The target is a pentapeptide repeat-containing protein from Paenibacillaceae, possibly a single domain of it: MIKVSFMDATLKNVKFINCDLTWASFRNASLQNVDFTSADLSNADFTNAKIKNVDYTRVIYNDKTKWPEGSQRST

The starting binder is an antibody Fv, numbered sequentially along each chain: VH: EVQLVESGGGLVQPGGSLRLSCAASGFTIYDYEIHWVRQAPGKGLEWVGWIYPLLGRTDYADSVKGRFTISADTSKNTAYLQMNSLRAEDTAVYYCARIRTYDAYWGQGTLVTVSS VL: DIQMTQSPSSLSASVGDRVTITCRASQDVSFFLAWYQQKPGKAPKLLIYSADDLASGVPSRFSGSGSGTDFTLTISSLQPEDFATYYCQQNAFSPYTFGQGTKVEIK

The predicted pose of the binder on its target:
């Protein structure tokens, strides 16, 4: 599986429905109106990502997934 | 304007069947997850099931599995809840809702009464 | 299935009081926790999503906190229109179970 990098990217109105995003990097990305419904975010990295209207419905994740600022919310 | 309107509720005998409709406007039902949630009189909310038409997926609460089926007709922009083998404990107001992480839109509900 | 247990089941408070409602999941749901408000005869209204994010149009006196298994809804200064029943719902794993509800009554 290729590890996709969206580091520092601006993503607007993007659909990742049912996508394999395992190990994907969204570090420092700007995400607006992004749909991750049913995507696999295991080991994905959203460190310092800025989000607005992001849909995480039924995402697959694990304890290595790094969420945007505020995600993992005090874990 | 996003709207959902439930219909088809009424009185039905135990063991009977009833089909509820959830007519959507202001969005295309194909692209969204539609949930059914019920509330027995004077009781709390109970999630019933969902359909995601784009992926052709559904899931159900254990209390209704094998008796209830959720479907969608995208040409009519409408979701359905087919309820079979109805029991007294299925008596409730049934809501349909478009639910995402950051927003939710609910219909007004339709009452189903299962009684002899 | 994940059980969601709310505390308290009901409470009485005066206008201006700080109100705190808790919700505990039987297993880790990360931040995938929503809070709903429901008034009699009405459909539920989303207040908080992702544990601590305020839904559009919701007054800033509402806030949420927590992650994993323990979550809190806070109303910083109770208003007459806040007397309602509040539900938590986990949306990490289907079936998306609700808590049993907390009825908030105005003294």
């Amino acid at each position: 599986m290729i590890k996709v990098s969206f580091m520092d990217a601006t993503l607007k109105n993007v659909k990742f429905i049912n996508c394999d995003l395992t190990w994907a990097s969204f570090r420092n990305a700007s995400l607006q109106n992004v749909d991750f419904t049913s995507a696999d975010l295991s080991n994905a990295d959203f460190t310092n990502a800025k989000i607005k209207n992001v849909d995480y419905t039924r995402v697959i994740y694990n304890d290595k997934t790094k969420w945007p600022e505020g995600s993992q919310r005090s874990t | 304007e996003v709207q959902l309107v439930e219909s088809g509720g009424g009185l039905v005998q135990p063991g009977g069947s009833l089909r509820l409709s959830c007519a959507a406007s202001g969005f295309t039902i194909y692209d969204y997850e539609i949930h059914w949630v019920r509330q027995a009189p004077g009781k709390g909310l109970e999630w019933v099931g969902w359909i995601y038409p784009l992926l052709g997926r559904t899931d159900y609460a254990d209390s209704v599995k094998g008796r209830f089926t959720i479907s969608a007709d995208t040409s009519k922009n409408t979701a359905y809840l087919q309820m079979n083998s109805l029991r007294a404990e299925d008596t409730a107001v049934y809501y349909c809702a478009r639910i995402r992480t950051y927003d939710a839109y609910w219909g007004q509900g339709t009452l189903v009464t299962v009684s002899s | 299935d994940i059980q969601m247990t709310q505390s308290p089941s009901s409470l009485s408070a005066s206008v201006g009081d700080r109100v705190t409602i808790t919700c505990r999941a039987s297993q880790d749901v990360s931040f995938f926790l929503a809070w709903y408000q429901q008034k009699p005869g009405k459909a539920p209204k989303l207040l908080i999503y992702s544990a601590d994010d305020l839904a559009s149009g919701v007054p800033s006196r509402f806030s949420g906190s927590g992650s994993g298994t323990d979550f809190t809804l806070t109303i910083s200064s109770l208003q007459p229109e806040d007397f309602a029943t509040y539900y938590c719902q986990q949306n990490a794993f289907s079936p998306y179970t609700f808590g049993q509800g907390t009825k908030v009554e105005i003294k």

The site is mostly loops. The heavy chain meets target I17, N18, T37 and the stretch from N53 to R58, while the light chain covers target Y56, V59, Y61, W67, S71 and R73. All structures and effects described here come from computational prediction, not measurement. Each variant is built on and compared with the current lead, initially the starting binder.

Q: Is complex formation predicted to be favoured or disfavoured by light-chain D28T+D53N?

A: Strongly disfavoured, with no reliable pose. In the lead, CDR-L1 D28 only grazes target Y61, while CDR-L2 D53 forms a salt bridge with target R73. Removing two negative charges may weaken attraction to the target, but neither edit is tested alone.

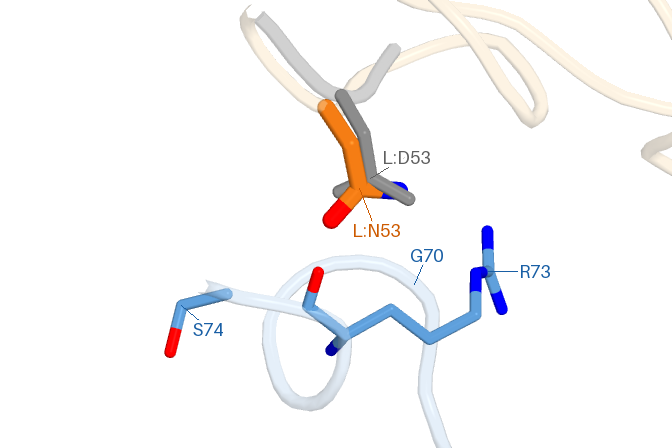
Light-chain D53N near target G70, R73 and S74, with the old side chain gray, the new one orange and target residues blue. Dashes in these pictures mark polar contacts in a single prediction; the text counts only contacts that most of the models share.

Q: What happens to predicted binding with light-chain A92V+Y96W?

A: It stays about level, and the lead is unchanged. Both larger CDR-L3 side chains turn glancing contacts into packing, V92 on target Y61 and W96 on target R58. However, light-chain D53 loses its salt bridge with target R73, which may offset the gain.

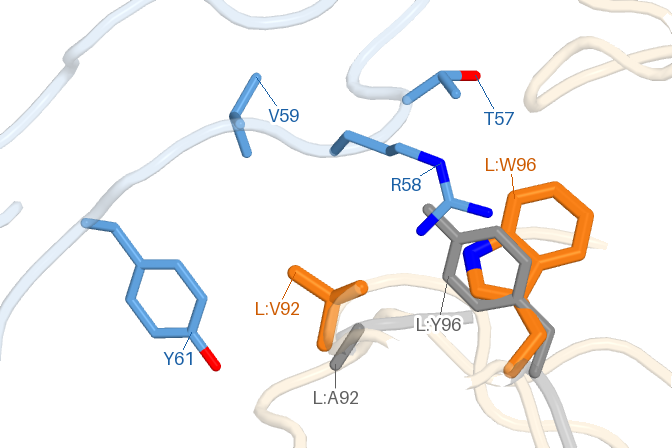
Light-chain A92V+Y96W with target T57, R58, V59 and Y61.

Q: Is heavy-chain W50Y+L55N expected to outperform the current lead?

A: No, it falls far behind and cannot be placed confidently. In the lead's CDR-H2, W50 lies against target R58, and L55 against target I17 and N18. A smaller ring and a polar amide plausibly cover these surfaces less well.

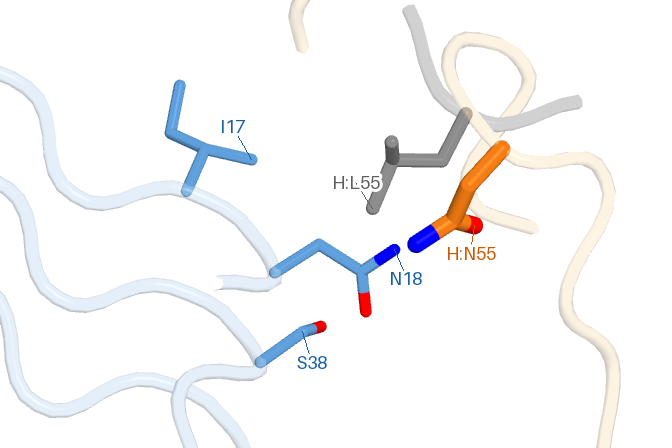
Heavy-chain L55N beside target I17, N18 and S38.

Q: Does heavy-chain Y52L+Y102S show enhanced predicted affinity?

A: No, it is greatly diminished, and no dependable pose emerges. CDR-H2 Y52 normally packs against target I17 and T37, and CDR-H3 Y102 lies along target N53, V54 and D55. Losing both rings probably removes too much contact surface.

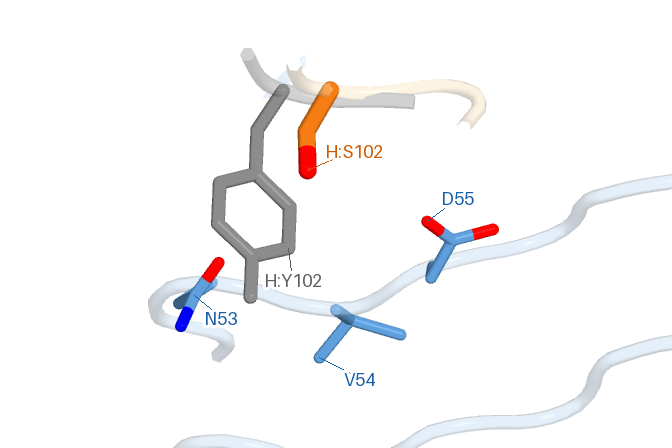
Heavy-chain Y102S beside target N53, V54 and D55.

Q: True or false: heavy-chain Y102R plus light-chain D28N would favour binding in the model.

A: False; binding is strongly disfavoured, and the pose is uncertain. Arginine could in principle pair with target D55, but it lacks the ring that rests on target N53 to D55. The light-chain edit also removes a charge near target Y61, so the cause is unresolved.

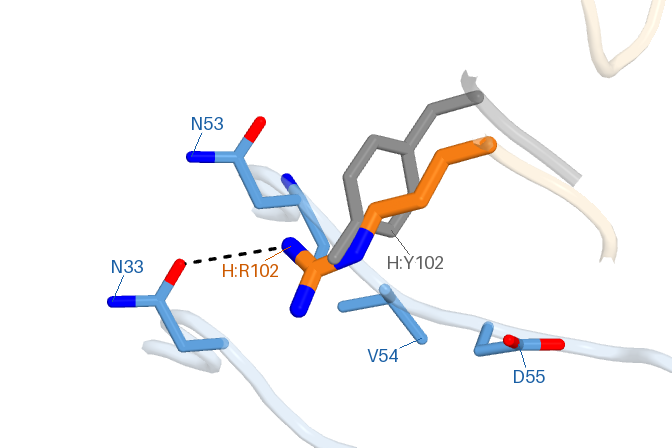
Heavy-chain Y102R with target N33, N53, V54 and D55.

Q: Is the modelled complex favoured or disfavoured by heavy-chain L55S plus light-chain F31V?

A: Heavily disfavoured, with no convincing arrangement. CDR-L1 F31 spans target Y56, W67, S71 and R73 in the lead, and valine is probably too short to do so. Serine likewise gives up the leucine's hydrophobic surface beside target I17.

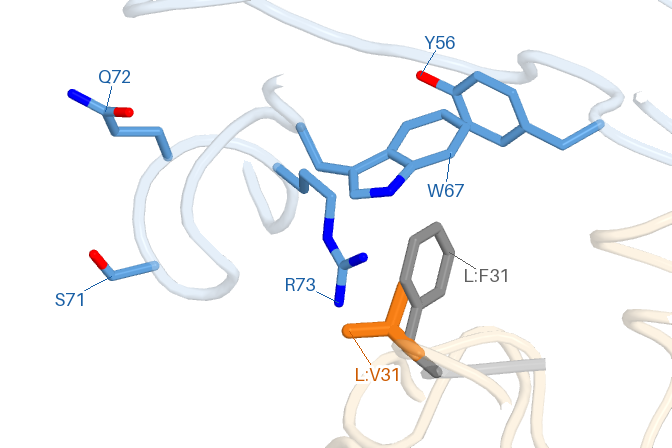
Light-chain F31V among target Y56, W67, S71, Q72 and R73.

Q: How does predicted binding respond to heavy-chain Y52R+T101F?

A: It deteriorates. R52 gains a salt bridge to target D35 and a hydrogen bond to target T37, but leaves target I17. In CDR-H3, F101 packs against target D55 and Y56 without the hydrogen bonds threonine made to both. Heavy-chain L54, L55 and R100 also lose packing contacts. The new polar pairings apparently cannot repay these losses.

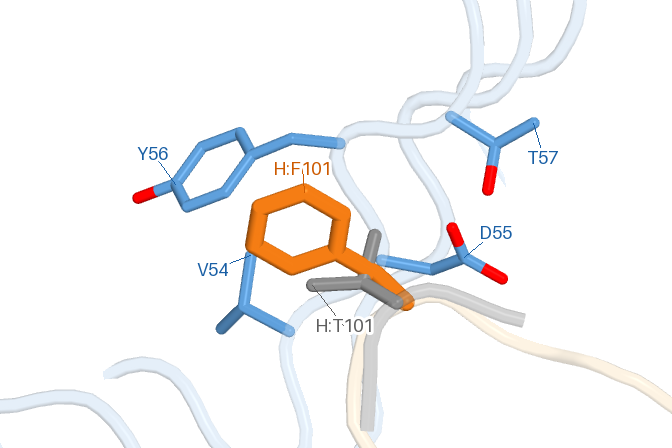
Heavy-chain T101F against target V54, D55, Y56 and T57.

Q: Should heavy-chain E33Q plus light-chain D52S beat the current lead, according to the model?

A: No, it does far worse and yields no trustworthy pose. CDR-H1 E33 forms a salt bridge with target R58 in the lead, as CDR-L2 D52 does with target R73. Neutral replacements can make neither bridge, though the two losses need not matter equally.

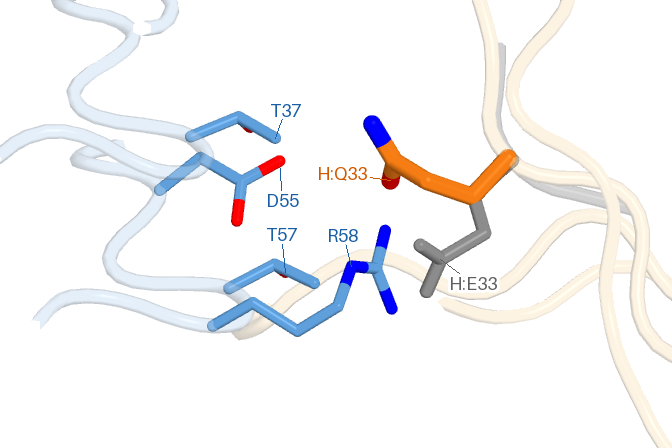
Heavy-chain E33Q near target T37, D55, T57 and R58.

Q: Is computed affinity enhanced by heavy-chain R57Y plus light-chain S50R?

A: No, it is sharply diminished, and the complex is not confidently modelled. The edits replace CDR-H2 R57, which hydrogen-bonds to target N18, and CDR-L2 S50, which just brushes target R73. A bulky positive side chain so near that arginine may be repelled.

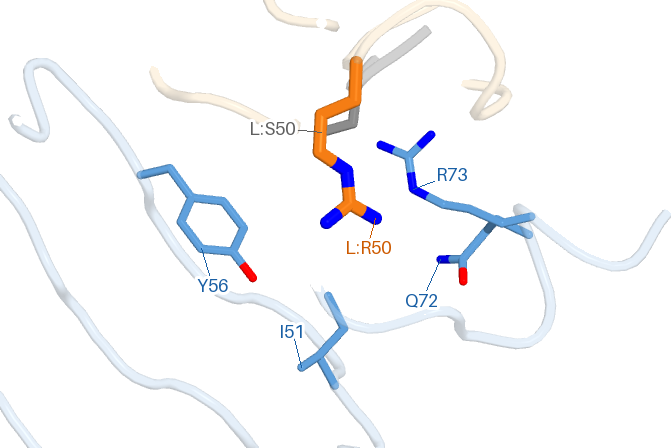
Light-chain S50R near target I51, Y56, Q72 and R73.

Q: True or false: light-chain D52H+P95A is predicted to favour binding.

A: True, by a large margin, and this variant becomes the current lead. H52 still packs against target R73 and adds a hydrogen bond to the backbone of target G70, although the salt bridges from light-chain D52 and D53 to R73 both disappear. CDR-L3 position 95 makes no lasting contact before or after, yet the neighbouring F93 and S94 gain backbone hydrogen bonds to target R58. Removing proline may let the loop settle differently, but the edits cannot be credited separately.

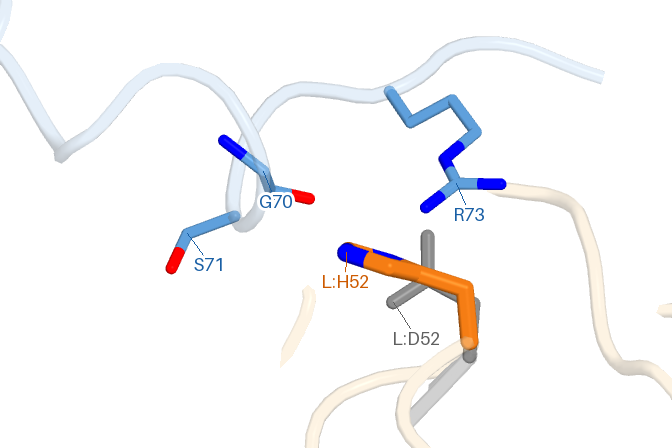
Light-chain D52H with target G70, S71 and R73.

Q: Does the model favour or disfavour complex formation with light-chain V29I+F31S?

A: It disfavours it. Position 29 only skims target Y61 with either side chain. Serine at 31 loses the phenylalanine's packing on target Y56, W67 and S71, so the vacated aromatic patch is the likelier cause.

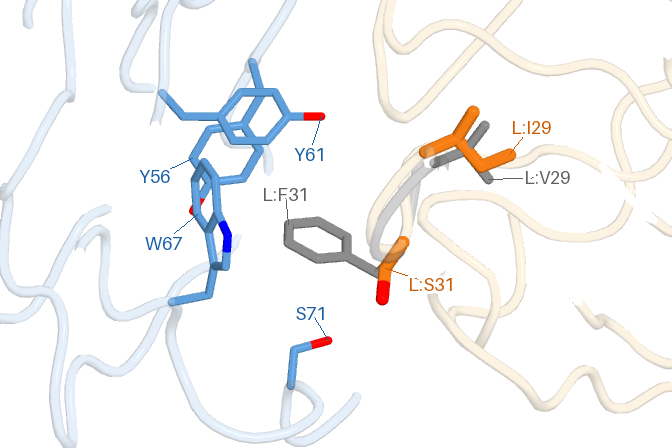
Light-chain V29I+F31S with target Y56, Y61, W67 and S71.

Q: What becomes of predicted binding with heavy-chain Y102Q plus light-chain F32W?

A: It deteriorates sharply. Q102 hydrogen-bonds to target N53 but no longer covers target V54. In CDR-L1, W32 keeps the packing on target Y56, V59, Y61 and W67 and adds a hydrogen bond to Y61. However, heavy-chain T101 shifts its packing from target D55 to Y56 and loses its backbone hydrogen bond to D55, while heavy-chain R57 releases target N18. Disturbing the heavy chain's fit may outweigh the new bonds.

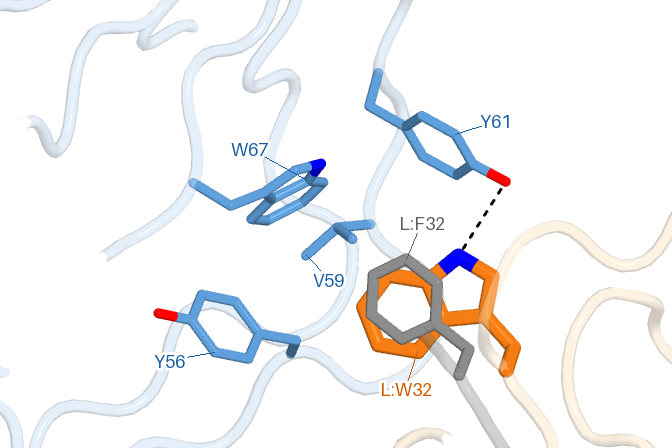
Light-chain F32W among target Y56, V59, Y61 and W67.

Q: Is heavy-chain L54M plus light-chain Y96F predicted to outperform the current lead?

A: No, it underperforms by a wide margin. CDR-H2 M54 keeps the contact with target I17, but F96 packs on target T57 where the tyrosine met R58. Target R58 also loses its packing with heavy-chain E33 and its backbone hydrogen bond with light-chain F93, and heavy-chain R57 loses a hydrogen bond to target S38. These conservative edits seem to loosen the fit around R58.

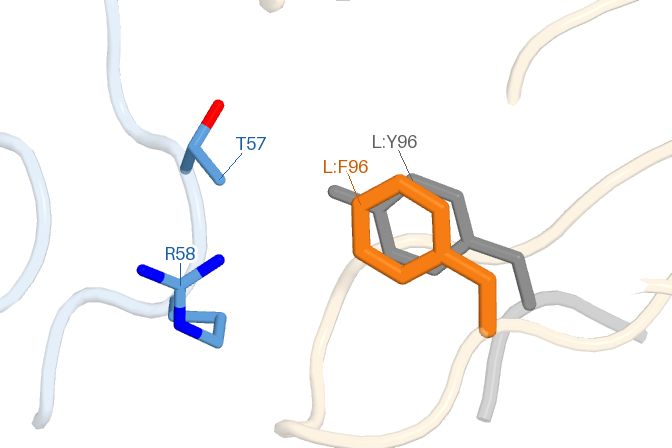
Light-chain Y96F beside target T57 and R58.

Q: Does light-chain S30N+S50N show enhanced affinity in the model?

A: Yes, enhanced, and both edits pass into the current lead. CDR-L1 N30 packs against target Y61 as serine did, while N50 lightly touches target Y56 and S71 where serine had no persistent contact. Slightly larger neutral side chains may fit better, but these small contact changes do not clearly explain the gain.

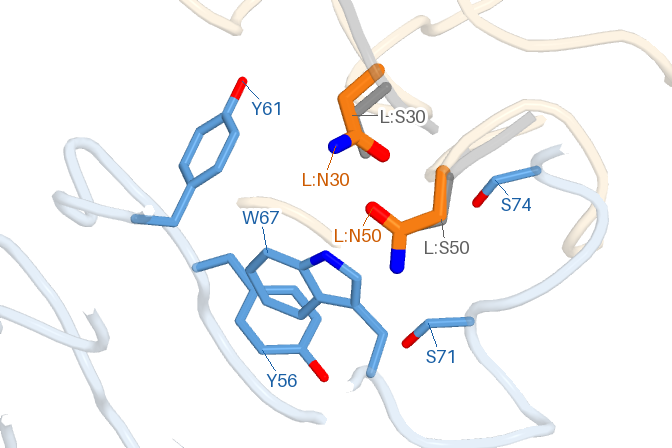
Light-chain S30N+S50N with target Y56, Y61, W67, S71 and S74.

Q: True or false: heavy-chain L55M+Y102W would favour binding in the prediction.

A: False; it strongly disfavours binding and leaves no credible pose. Methionine remains hydrophobic and tryptophan aromatic, so shape may matter where the lead meets target I17 and N18, or target N53 to D55.

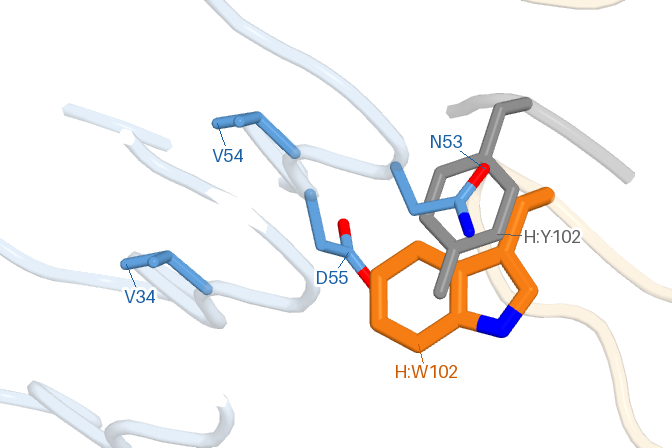
Heavy-chain Y102W with target V34, N53, V54 and D55.

The best design overall carries light-chain S30N+S50N+D52H+P95A, and is predicted to bind far better than the starting binder, with a confidently modelled interface: VH: EVQLVESGGGLVQPGGSLRLSCAASGFTIYDYEIHWVRQAPGKGLEWVGWIYPLLGRTDYADSVKGRFTISADTSKNTAYLQMNSLRAEDTAVYYCARIRTYDAYWGQGTLVTVSS VL: DIQMTQSPSSLSASVGDRVTITCRASQDVNFFLAWYQQKPGKAPKLLIYNAHDLASGVPSRFSGSGSGTDFTLTISSLQPEDFATYYCQQNAFSAYTFGQGTKVEIK

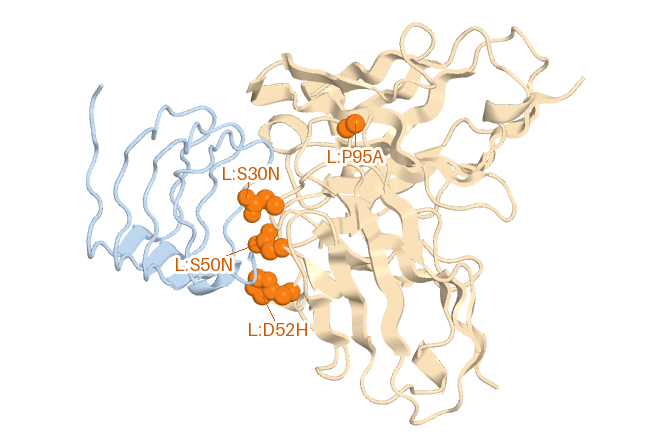
The whole final complex, with the target pale blue, the binder pale orange and side chains that differ from the start as orange spheres.

Because every variant combines two edits, preferences at single positions remain inferences. On the light chain, the predictions favour aromatic F31 and F32 against target Y56 and W67, asparagines at 30 and 50, and histidine at 52 together with alanine at 95. Salt bridges to target R73 appear dispensable in that setting. Target R58 is best surrounded by acidic heavy-chain E33, the rings of heavy-chain W50 and light-chain Y96, and backbone hydrogen bonds from light-chain F93 and S94.

On the heavy chain, the predictions favour Y52, L54 and L55 as hydrophobic cover for target I17, the small hydrogen-bonding T101 at target D55 and Y56, and tyrosine at 102 along target N53 to D55. They argue against shrinking light-chain F31, placing arginine at light-chain 50, replacing heavy-chain L55 or Y102 even with similar residues, and gaining new contacts at the expense of those around target D55 and R58.